# Fitting a minibinder to a PTS EIIA domain

How does a small protein hold on to a surface where greasy side chains lie among backbone groups and charges? Burying a nonpolar group is usually favourable, while burying a polar one costs it its water and pays only if it finds a partner. This site, on a PTS EIIA type-1 domain-containing protein from Gammaproteobacteria, poses that problem across a mixture of loops, helices and strands.

Target sequence: MFSPFSLLHWHTSLDPQLKLRIRSPVDAFSHNRMASPEPLMASGLSGDGLWLELRGTTLYSPFTALFSRSNHTGQHLQFIHSSGLKLVLDFPLYCRDKHGVGFHWLVSEQAQVQAGQALLHYDKALLSKPGLSFGLFLRIAPHSKIQSIHCRAGYHQALQDDLLAIQLVSA

The starting minibinder, 81 residues long: VSLREIIRALREYEPAARSSSRRSADDDDFDDFDAGDLLYFLSRRYVRRYLRNLDADPDPSEETEELRRVIRQLLRRFERQ

Predicted complex (target, then binder):
């Protein structure tokens, strides 16, 4: 078995001295990427990310950002913060076969969005495949100023719980 | 996940024909994901790193050799986009 590198660090609680925090955009359990049912996600070929096993119905923006989305890969989402931080989310690739059915968007394909804004209502029952975890693949775009990314394991309430703490290189 | 599963996934999600969209992508790895093109779903930077690790294997299995070939073909497509 070949496992690519991962720069993510997993914790039961995040170090309070790490001040740069990203709240969870969804109600979900966070998992190592190996929990994804998508081989391209689990392998790391789609990026060094984590799997969010979805429990709610709504996706929110975790911060004020320039938002964009596309539906070629199921649903692919980008959030670009004014600092240059880029957050990327993907629904499972098998959702591509639904051709957008089950995704009820509240915003256009490109939009300026505010922290906490509801962006999407998704229909888990319609989108799920039997026997497969239904979730999102989440990653932060590589950036020279990011030294490490610290993930909290367990359950997250959308917008309430910090999912990630980002450690920057010394400036 | 096994190498056979990865190879199957790469081949299963390949479009039957090349995308007709002529996009000007000018940003880093995340611009490789724009427009919903499956080739852009993959992280180009991570795919190259993955290939380097496969190339470093001194005694590769048949599946490792096959995956190397598939990834090289994929990287050539990234360059033509």
């Amino acid at each position: 078995m070949f496992s690519p590198f991962s720069l993510l660090h997993w914790h039961t609680s995040l170090d309070p001295q790490l001040k740069l925090r990203i709240r969870s955009p969804v109600d979900a359990f966070s998992h190592n990427r190996m929990a994804s049912p998508e081989p391209l996600m689990a392998s790391g070929l789609s990026g060094d990310g984590l799997w969010l096993e979805l429990r709610g119905t709504t996706l929110y923006s975790p911060f004020t950002a320039l938002f964009s989305r596309s539906n070629h890969t199921g649903q692919h989402l980008q959030f670009i913060h004014s600092s240059g931080l880029k957050l990327v989310l993907d629904f499972p690739l098998y959702c591509r076969d639904k051709h957008g059915v089950g995704f009820h968007w509240l915003v256009s394909e490109q939009a300026q969005v505010q922290a906490g804004q509801a962006l999407l209502h998704y229909d888990k029952a319609l989108l799920s495949k039997p026997g497969l975890s239904f979730g999102l693949f989440l990653r932060i775009a590589p950036h020279s100023k990011i030294q490490s990314i610290h993930c909290r394991a367990g359950y997250h309430q959308a917008l309430q719980d910090d999912l990630l703490a980002i450690q920057l290189v010394s400036a | 996940v096994s190498l056979r599963e990865i190879i199957r996934a790469l081949r299963e999600y390949e479009p039957a024909a090349r995308s007709s969209s002529r996009r000007s992508a000018d940003d880093d790895d995340f611009d490789d994901f724009d427009a919903g093109d499956l080739l852009y779903f993959l992280s180009r930077r991570y795919v190259r790193r993955y290939l380097r690790n496969l190339d470093a294997d001194p005694d590769p299995s048949e599946e490792t050799e096959e995956l190397r070939r598939v990834i090289r073909q994929l990287l050539r497509r990234f360059e033509r986009q």

Every structure and every gain or loss in binding described here comes from computation, and none has been checked by measurement. Each trial mutates the baseline, meaning the best design so far, and is compared with it.

## 1. Val47Gln

Does Val47Gln leave the binder's affinity intact?

Prediction: No, affinity drops sharply. Val47, in the binder's second helix, rests against the target's Leu45. With glutamine there, the complex cannot be modelled reliably, so the new contacts are unknown. A longer, polar side chain is probably a poor partner for leucine. The starting design remains the baseline.

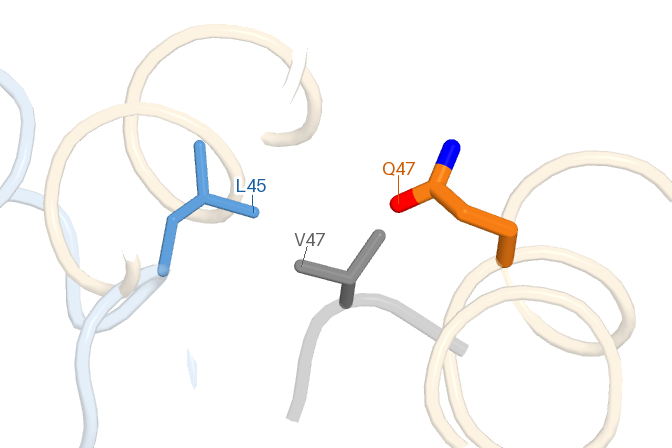
Val47Gln laid onto the earlier pose near target Leu45, with the old side chain gray, the new one orange and target residues blue. The close-ups each come from a single predicted structure, whose polar contacts are dashed; some don't hold up in repeat predictions, and the text doesn't count them.

## 2. Val1Ile/Glu5Trp

Claim: the Val1Ile/Glu5Trp variant binds better than the baseline. Agree or disagree?

Prediction: Disagree; it binds worse. The binder's terminal Val1 lies against target Pro39, Ala42 and Ser43, and Glu5 in the first helix also meets Pro39. Both replacements add nonpolar bulk, which may crowd this patch, but no dependable structure emerges to show it. Neither is kept.

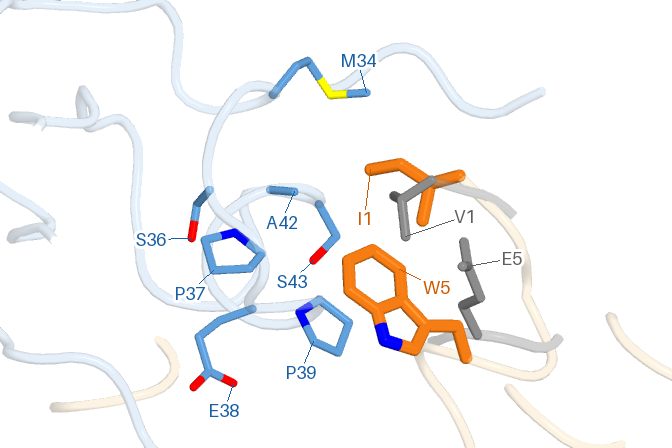
Val1Ile/Glu5Trp beside target Pro39, Ala42 and Ser43.

## 3. Tyr40Asn/Tyr50Phe

Does Tyr40Asn/Tyr50Phe favour binding or disfavour it?

Prediction: It favours binding. In the binder's second helix, Tyr50 meets target Phe2, Pro4, Ser43 and Leu45; phenylalanine keeps Phe2 and Leu45. Shedding a hydroxyl plausibly suits such oily neighbours. The binder's loop residue Tyr40 has no lasting contact, and asparagine only grazes target His76. Their contributions cannot be separated, and both enter the baseline.

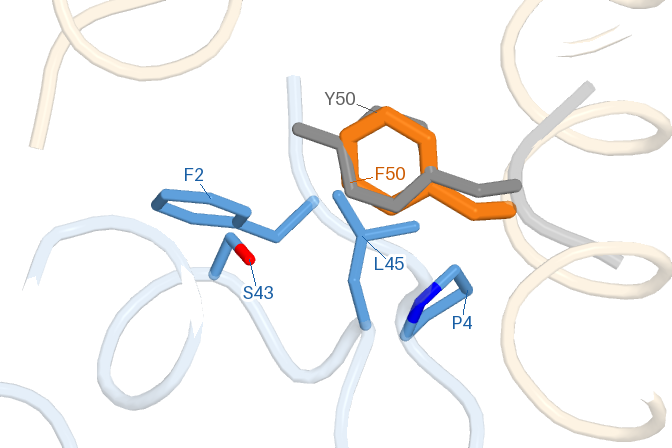
Tyr50Phe with target Phe2, Pro4, Ser43 and Leu45.

## 4. Tyr46Ser

Following Tyr46Ser, how does the binder compare with the baseline?

Prediction: It binds better. Tyr46, in the binder's second helix, lies across target Gly47, Asp48 and Pro142. Serine gives up those contacts and hydrogen-bonds to the backbone of target Leu45. The binder resettles: its Leu10 reaches target Leu45 and its Phe50 reaches Gly44, while its Tyr13 leaves Leu93 and Arg96, and its Val1 leaves Ser43. A small hydrogen-bonding group seems to fit this loop better than a large ring. The mutation is carried forward.

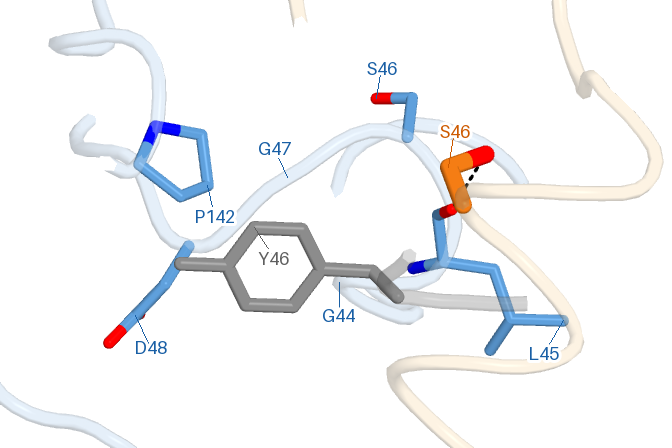
Tyr46Ser beside target Leu45, Gly47, Asp48 and Pro142.

## 5. Pro60Gly/Thr64Arg

Should I expect Pro60Gly/Thr64Arg to leave binding intact, or change it?

Prediction: Change it, for the better. Thr64, in the binder's third helix, makes no persistent contact, whereas arginine reaches target Phe5. Its long chain and flat, charged tip are well suited to an aromatic ring. Position 60, in a binder loop, stays off the target, though glycine may free the backbone. As the binder adjusts, its Leu38, Phe50 and Glu63 gain target His72, Phe5 and Phe2, respectively. Either mutation could be responsible, and both join the baseline.

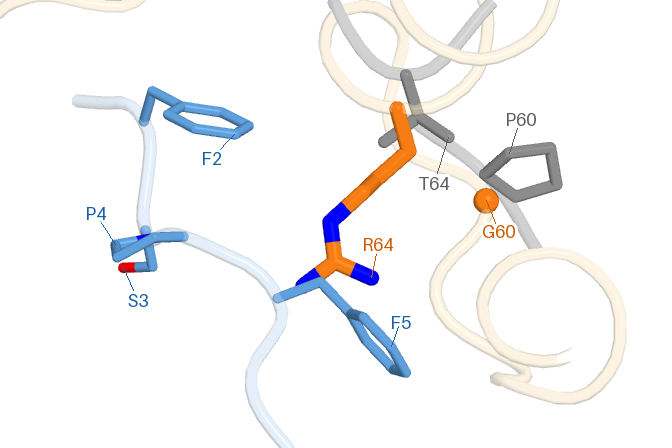
Pro60Gly/Thr64Arg near target Phe2, Ser3, Pro4 and Phe5.

## 6. Tyr13Phe/Phe41Tyr

Does Tyr13Phe/Phe41Tyr impair binding?

Prediction: Yes, severely. Both positions lie in binder loops. Residue 13 moves from target Leu40 to Leu93 and Arg96. Tyrosine at 41 keeps phenylalanine's contacts with target Leu40, Met41, Asp90 and Leu93, and makes a backbone hydrogen bond with target Ser46. Little looks amiss locally, but the binder slides, taking its Val1 and Ile6 off target Met34. That may matter more than the contacts its first helix gains at Pro39 and Leu40. The pair is discarded.

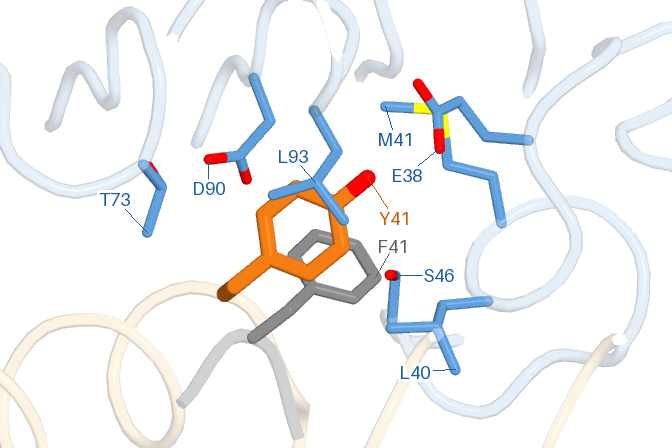
Phe41Tyr among target Leu40, Met41, Ser46, Asp90 and Leu93.

## 7. Leu38His/Ser46Phe

Does Leu38His/Ser46Phe leave affinity intact?

Prediction: No, affinity falls steeply. The binder's loop residue Leu38 leans on target His72, which histidine only brushes. Phenylalanine at binder position 46 meets target Ser46, Gly47 and Pro142 but forfeits the hydrogen bond to the Leu45 backbone. Binder Ile6 also loses target Met34 and Ala42. The result agrees with serine outdoing tyrosine at 46, although His38 may share the blame. The baseline stands.

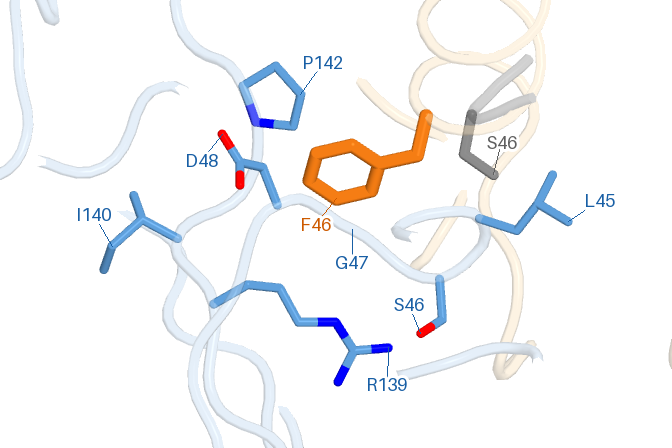
Ser46Phe beside target Leu45, Ser46, Gly47 and Pro142.

## 8. Asp32Leu/Phe41Leu

Claim: Asp32Leu/Phe41Leu makes a better binder than the baseline. Agree or disagree?

Prediction: Disagree; binding is weaker. Binder loop position 32 stays clear of the target with either residue. Leucine at 41 retains target Met41, Ser46, Asp90 and Leu93 and adds a backbone hydrogen bond with Arg139, but loses Leu40. It may fill the space less well than a ring. The binder also moves, and its Val1 and Ile6 again leave target Met34. Neither change is adopted.

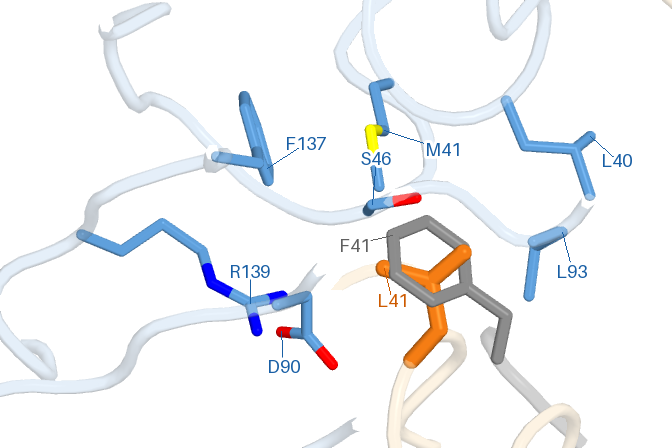
Phe41Leu among target Leu40, Met41, Asp90, Leu93 and Arg139.

## 9. Asp32Leu/Ile71Thr

Does Asp32Leu/Ile71Thr favour binding or disfavour it?

Prediction: It disfavours binding. This time the binder's Leu32 finds target His76 and Gln78. In the third helix, however, Ile71 sits against target Leu45, which the smaller, more polar threonine hardly reaches. The binder's Leu38 and Glu63 also lose target His72 and Phe2. Thinner cover over Leu45 is a plausible cause, though Asp32Leu is never tested alone. The baseline is unchanged.

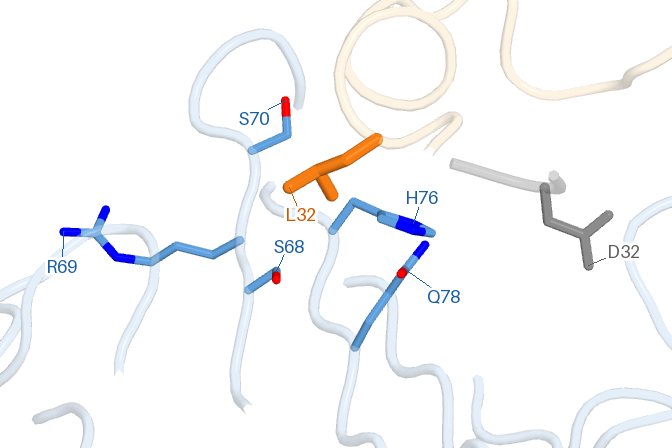
Asp32Leu near target His76 and Gln78, with the old binder laid onto the new pose.

## 10. Leu3Asp

Following Leu3Asp, how does binding compare with the baseline's?

Prediction: The variant binds worse. Leu3, in the binder's first helix, contacts target Phe2. Aspartate holds no regular contact, and the binder takes up another orientation. A short, charged side chain is likely a poor substitute for leucine beside an aromatic ring. Leu3 stays.

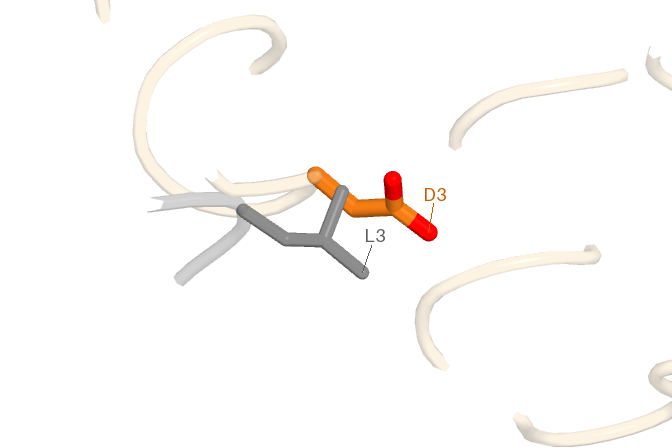
Leu3Asp, with the old binder laid onto the new pose and no target residue near enough to draw.

## 11. Phe50Gln

Should I expect Phe50Gln to preserve binding, or change it?

Prediction: Change it, much for the worse. The binder's Phe50 spans target Phe5, Gly44 and Leu45, linking the target's N-terminal stretch to the Leu45 loop. Glutamine keeps none of these contacts, and the binder docks differently. Since tyrosine also makes contacts here, the position appears to need a broad, largely nonpolar face. Phe50 is retained.

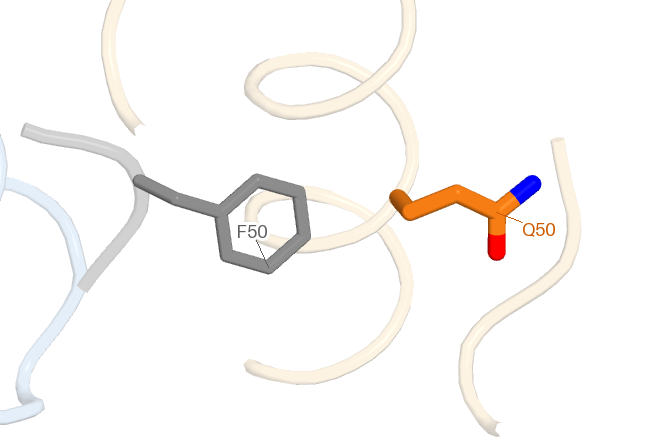
Phe50Gln, with the old binder overlaid on the new pose and no target residue within drawing range.

## 12. Val1Arg/Asp31Ser

Does Val1Arg/Asp31Ser impair binding?

Prediction: Yes, binding is impaired. The binder's Val1 forms a backbone-to-backbone hydrogen bond with target Met34 and nestles against Pro37, Pro39 and Ala42. Arginine keeps the prolines and bonds to the Pro37 backbone, but loses Met34 and Ala42, as does binder Ile6. In a binder loop, Ser31 drops aspartate's faint contact with target Lys86, and with it any charge attraction. Either loss could matter, and both mutations are set aside.

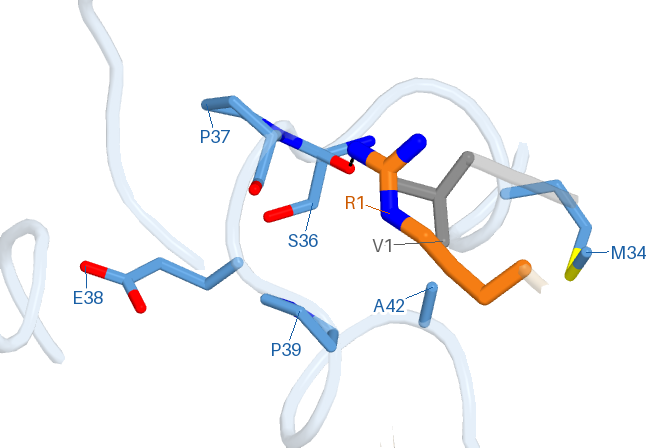
Val1Arg beside target Met34, Pro37, Pro39 and Ala42.

## 13. Ile6Asp/Arg64Lys

Does Ile6Asp/Arg64Lys leave affinity intact?

Prediction: No, it drops greatly. Ile6, in the binder's first helix, fits among target Met34, Pro39, Ala42 and Ser43, while binder Arg64 lies on target Phe5. The variant yields no trustworthy complex. Putting a carboxylate into a mostly nonpolar patch is the likelier culprit, but lysine also lacks arginine's flat tip. Neither is carried forward.

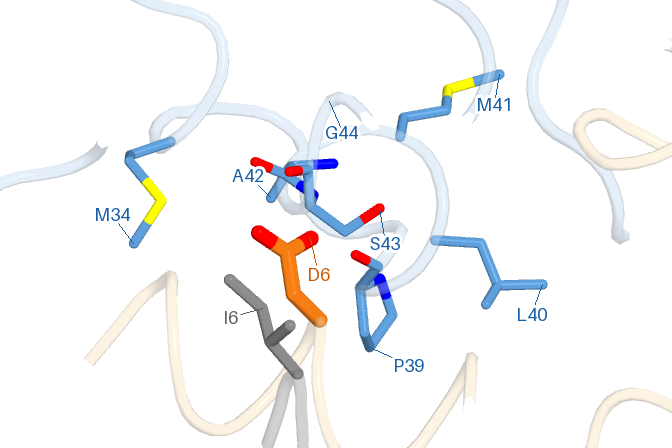
Ile6Asp laid onto the earlier pose, near target Met34, Pro39, Ala42 and Ser43.

## 14. Glu63Ile

Claim: the Glu63Ile variant binds better than the baseline. Agree or disagree?

Prediction: Disagree; it binds far worse. Glu63, in the binder's third helix, touches target Phe2. Isoleucine might seem a natural partner for that ring, yet the modelling finds no convincing placement for the variant. The contacts do not explain this loss. Glu63 remains.

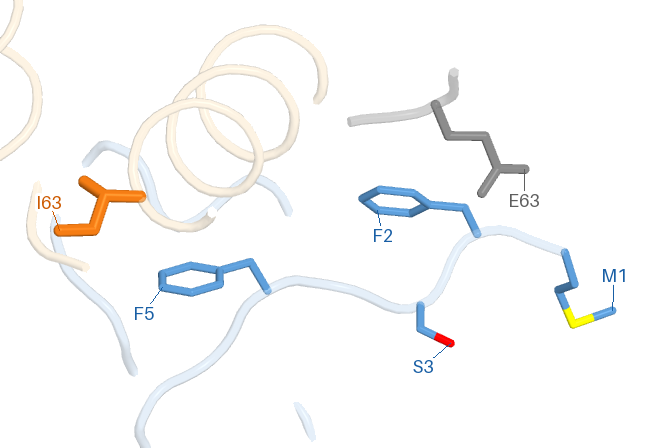
Glu63Ile laid onto the earlier pose, near target Met1, Phe2, Ser3 and Phe5.

## 15. Leu67Val

Does Leu67Val favour binding or disfavour it?

Prediction: It disfavours binding. Leu67, in the binder's third helix, just skims target Phe2, and valine loses even that. The binder shifts, its Val1 and Ile6 leaving target Met34 as its Glu5 and Ala9 gain Pro39 and Leu40. So light a contact hardly explains the result; the shorter, branched valine may support the helix less well. Leu67 is kept.

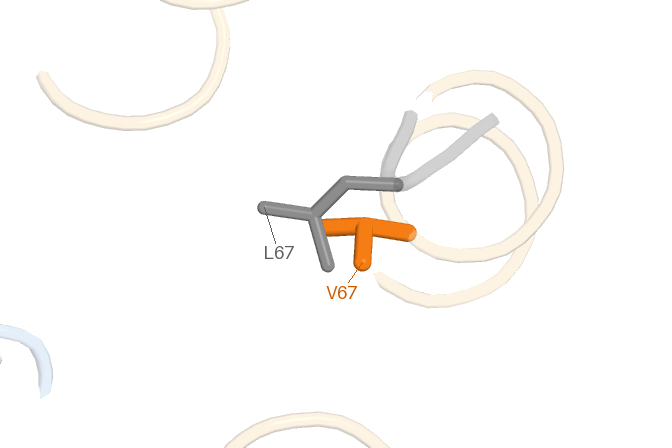
Leu67Val, with the old binder set on the new pose and no target residue close enough to show.

## 16. Glu5Asp/Phe30Met

Following Glu5Asp/Phe30Met, how does the binder compare with the baseline?

Prediction: It binds less well. The binder's loop residue Phe30 lies against target Gly84, Lys86, Ala141 and His143, with a backbone hydrogen bond to Lys86. Flexible methionine holds none of this. Binder Asp5 meets target Pro39 more fully than glutamate does, but the binder slips away from Met34. Losing the ring is the more evident explanation, though it is not isolated. The baseline holds.

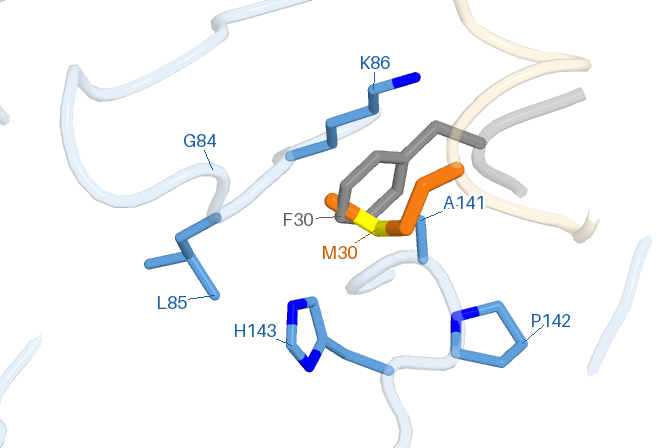
Phe30Met near target Gly84, Lys86, Ala141 and His143.

## 17. Asn53Phe/Arg64Asn

Should I expect Asn53Phe/Arg64Asn to leave binding intact, or change it?

Prediction: Change it, greatly for the worse. The binder's Asn53, in the second helix, and Arg64, in the third, both contact target Phe5. In the variant the binder sits in a different orientation, with Phe53 against target Met1 and Asn64 out of contact. Breaking up the group around Phe5 probably accounts for the loss. Both mutations are dropped.

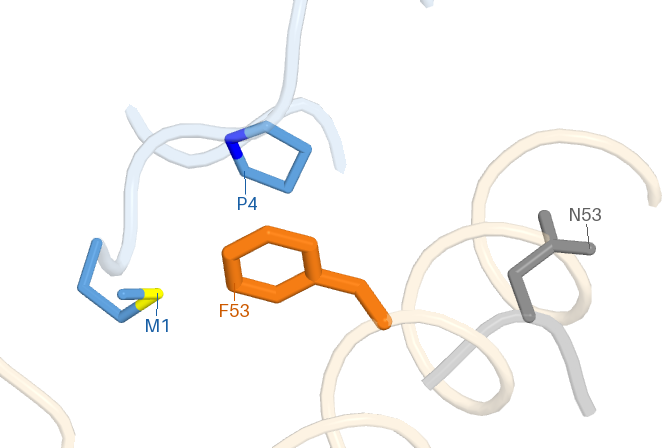
Asn53Phe near target Met1 and Pro4, with the old binder laid onto the new pose.

## What this target wants

The best design comes from trial 5 and carries Tyr40Asn/Tyr46Ser/Tyr50Phe/Pro60Gly/Thr64Arg. It is predicted to bind far better than the starting design, with a confidently modelled interface.

Final sequence: VSLREIIRALREYEPAARSSSRRSADDDDFDDFDAGDLLNFLSRRSVRRFLRNLDADPDGSEEREELRRVIRQLLRRFERQ

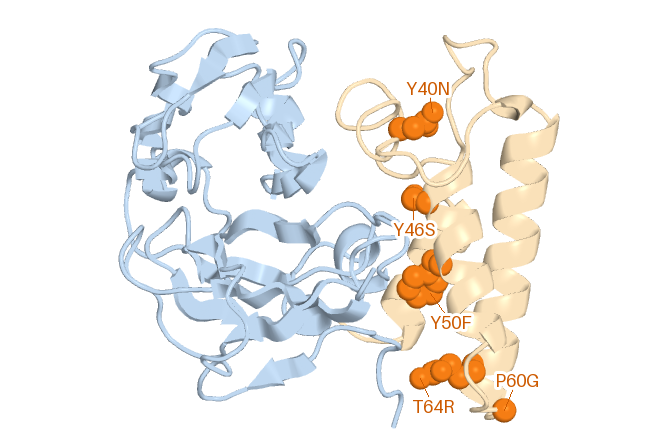
The whole final complex, with the target pale blue, the binder pale orange and side chains that differ from the start as orange spheres.

The predictions favour nonpolar cover over target Leu45, supplied by the binder's Leu10, Leu42, Val47, Phe50 and Ile71. Beside it, they prefer a small residue at binder position 46, such as serine, that can hydrogen-bond to the target's backbone.

They also favour surrounding the target's Phe2 and Phe5. The binder's Leu3 and Glu63 meet the former, and its Phe50, Asn53, Leu54, Asp57 and Arg64 meet the latter, so polar side chains can serve here too. Binder Val1 and Ile6 suit the target patch around Met34, Pro39 and Ala42. Phenylalanines at binder positions 30 and 41 appear to suit the patches around target Lys86 and Met41, although that evidence comes from paired mutations.

The computed results argue against polar replacements at binder positions 3, 47 and 50, and probably 6 and 71, against a large ring at 46, and against shortening Leu67. They also warn against assuming that a greasier residue must help, as Glu63Ile shows.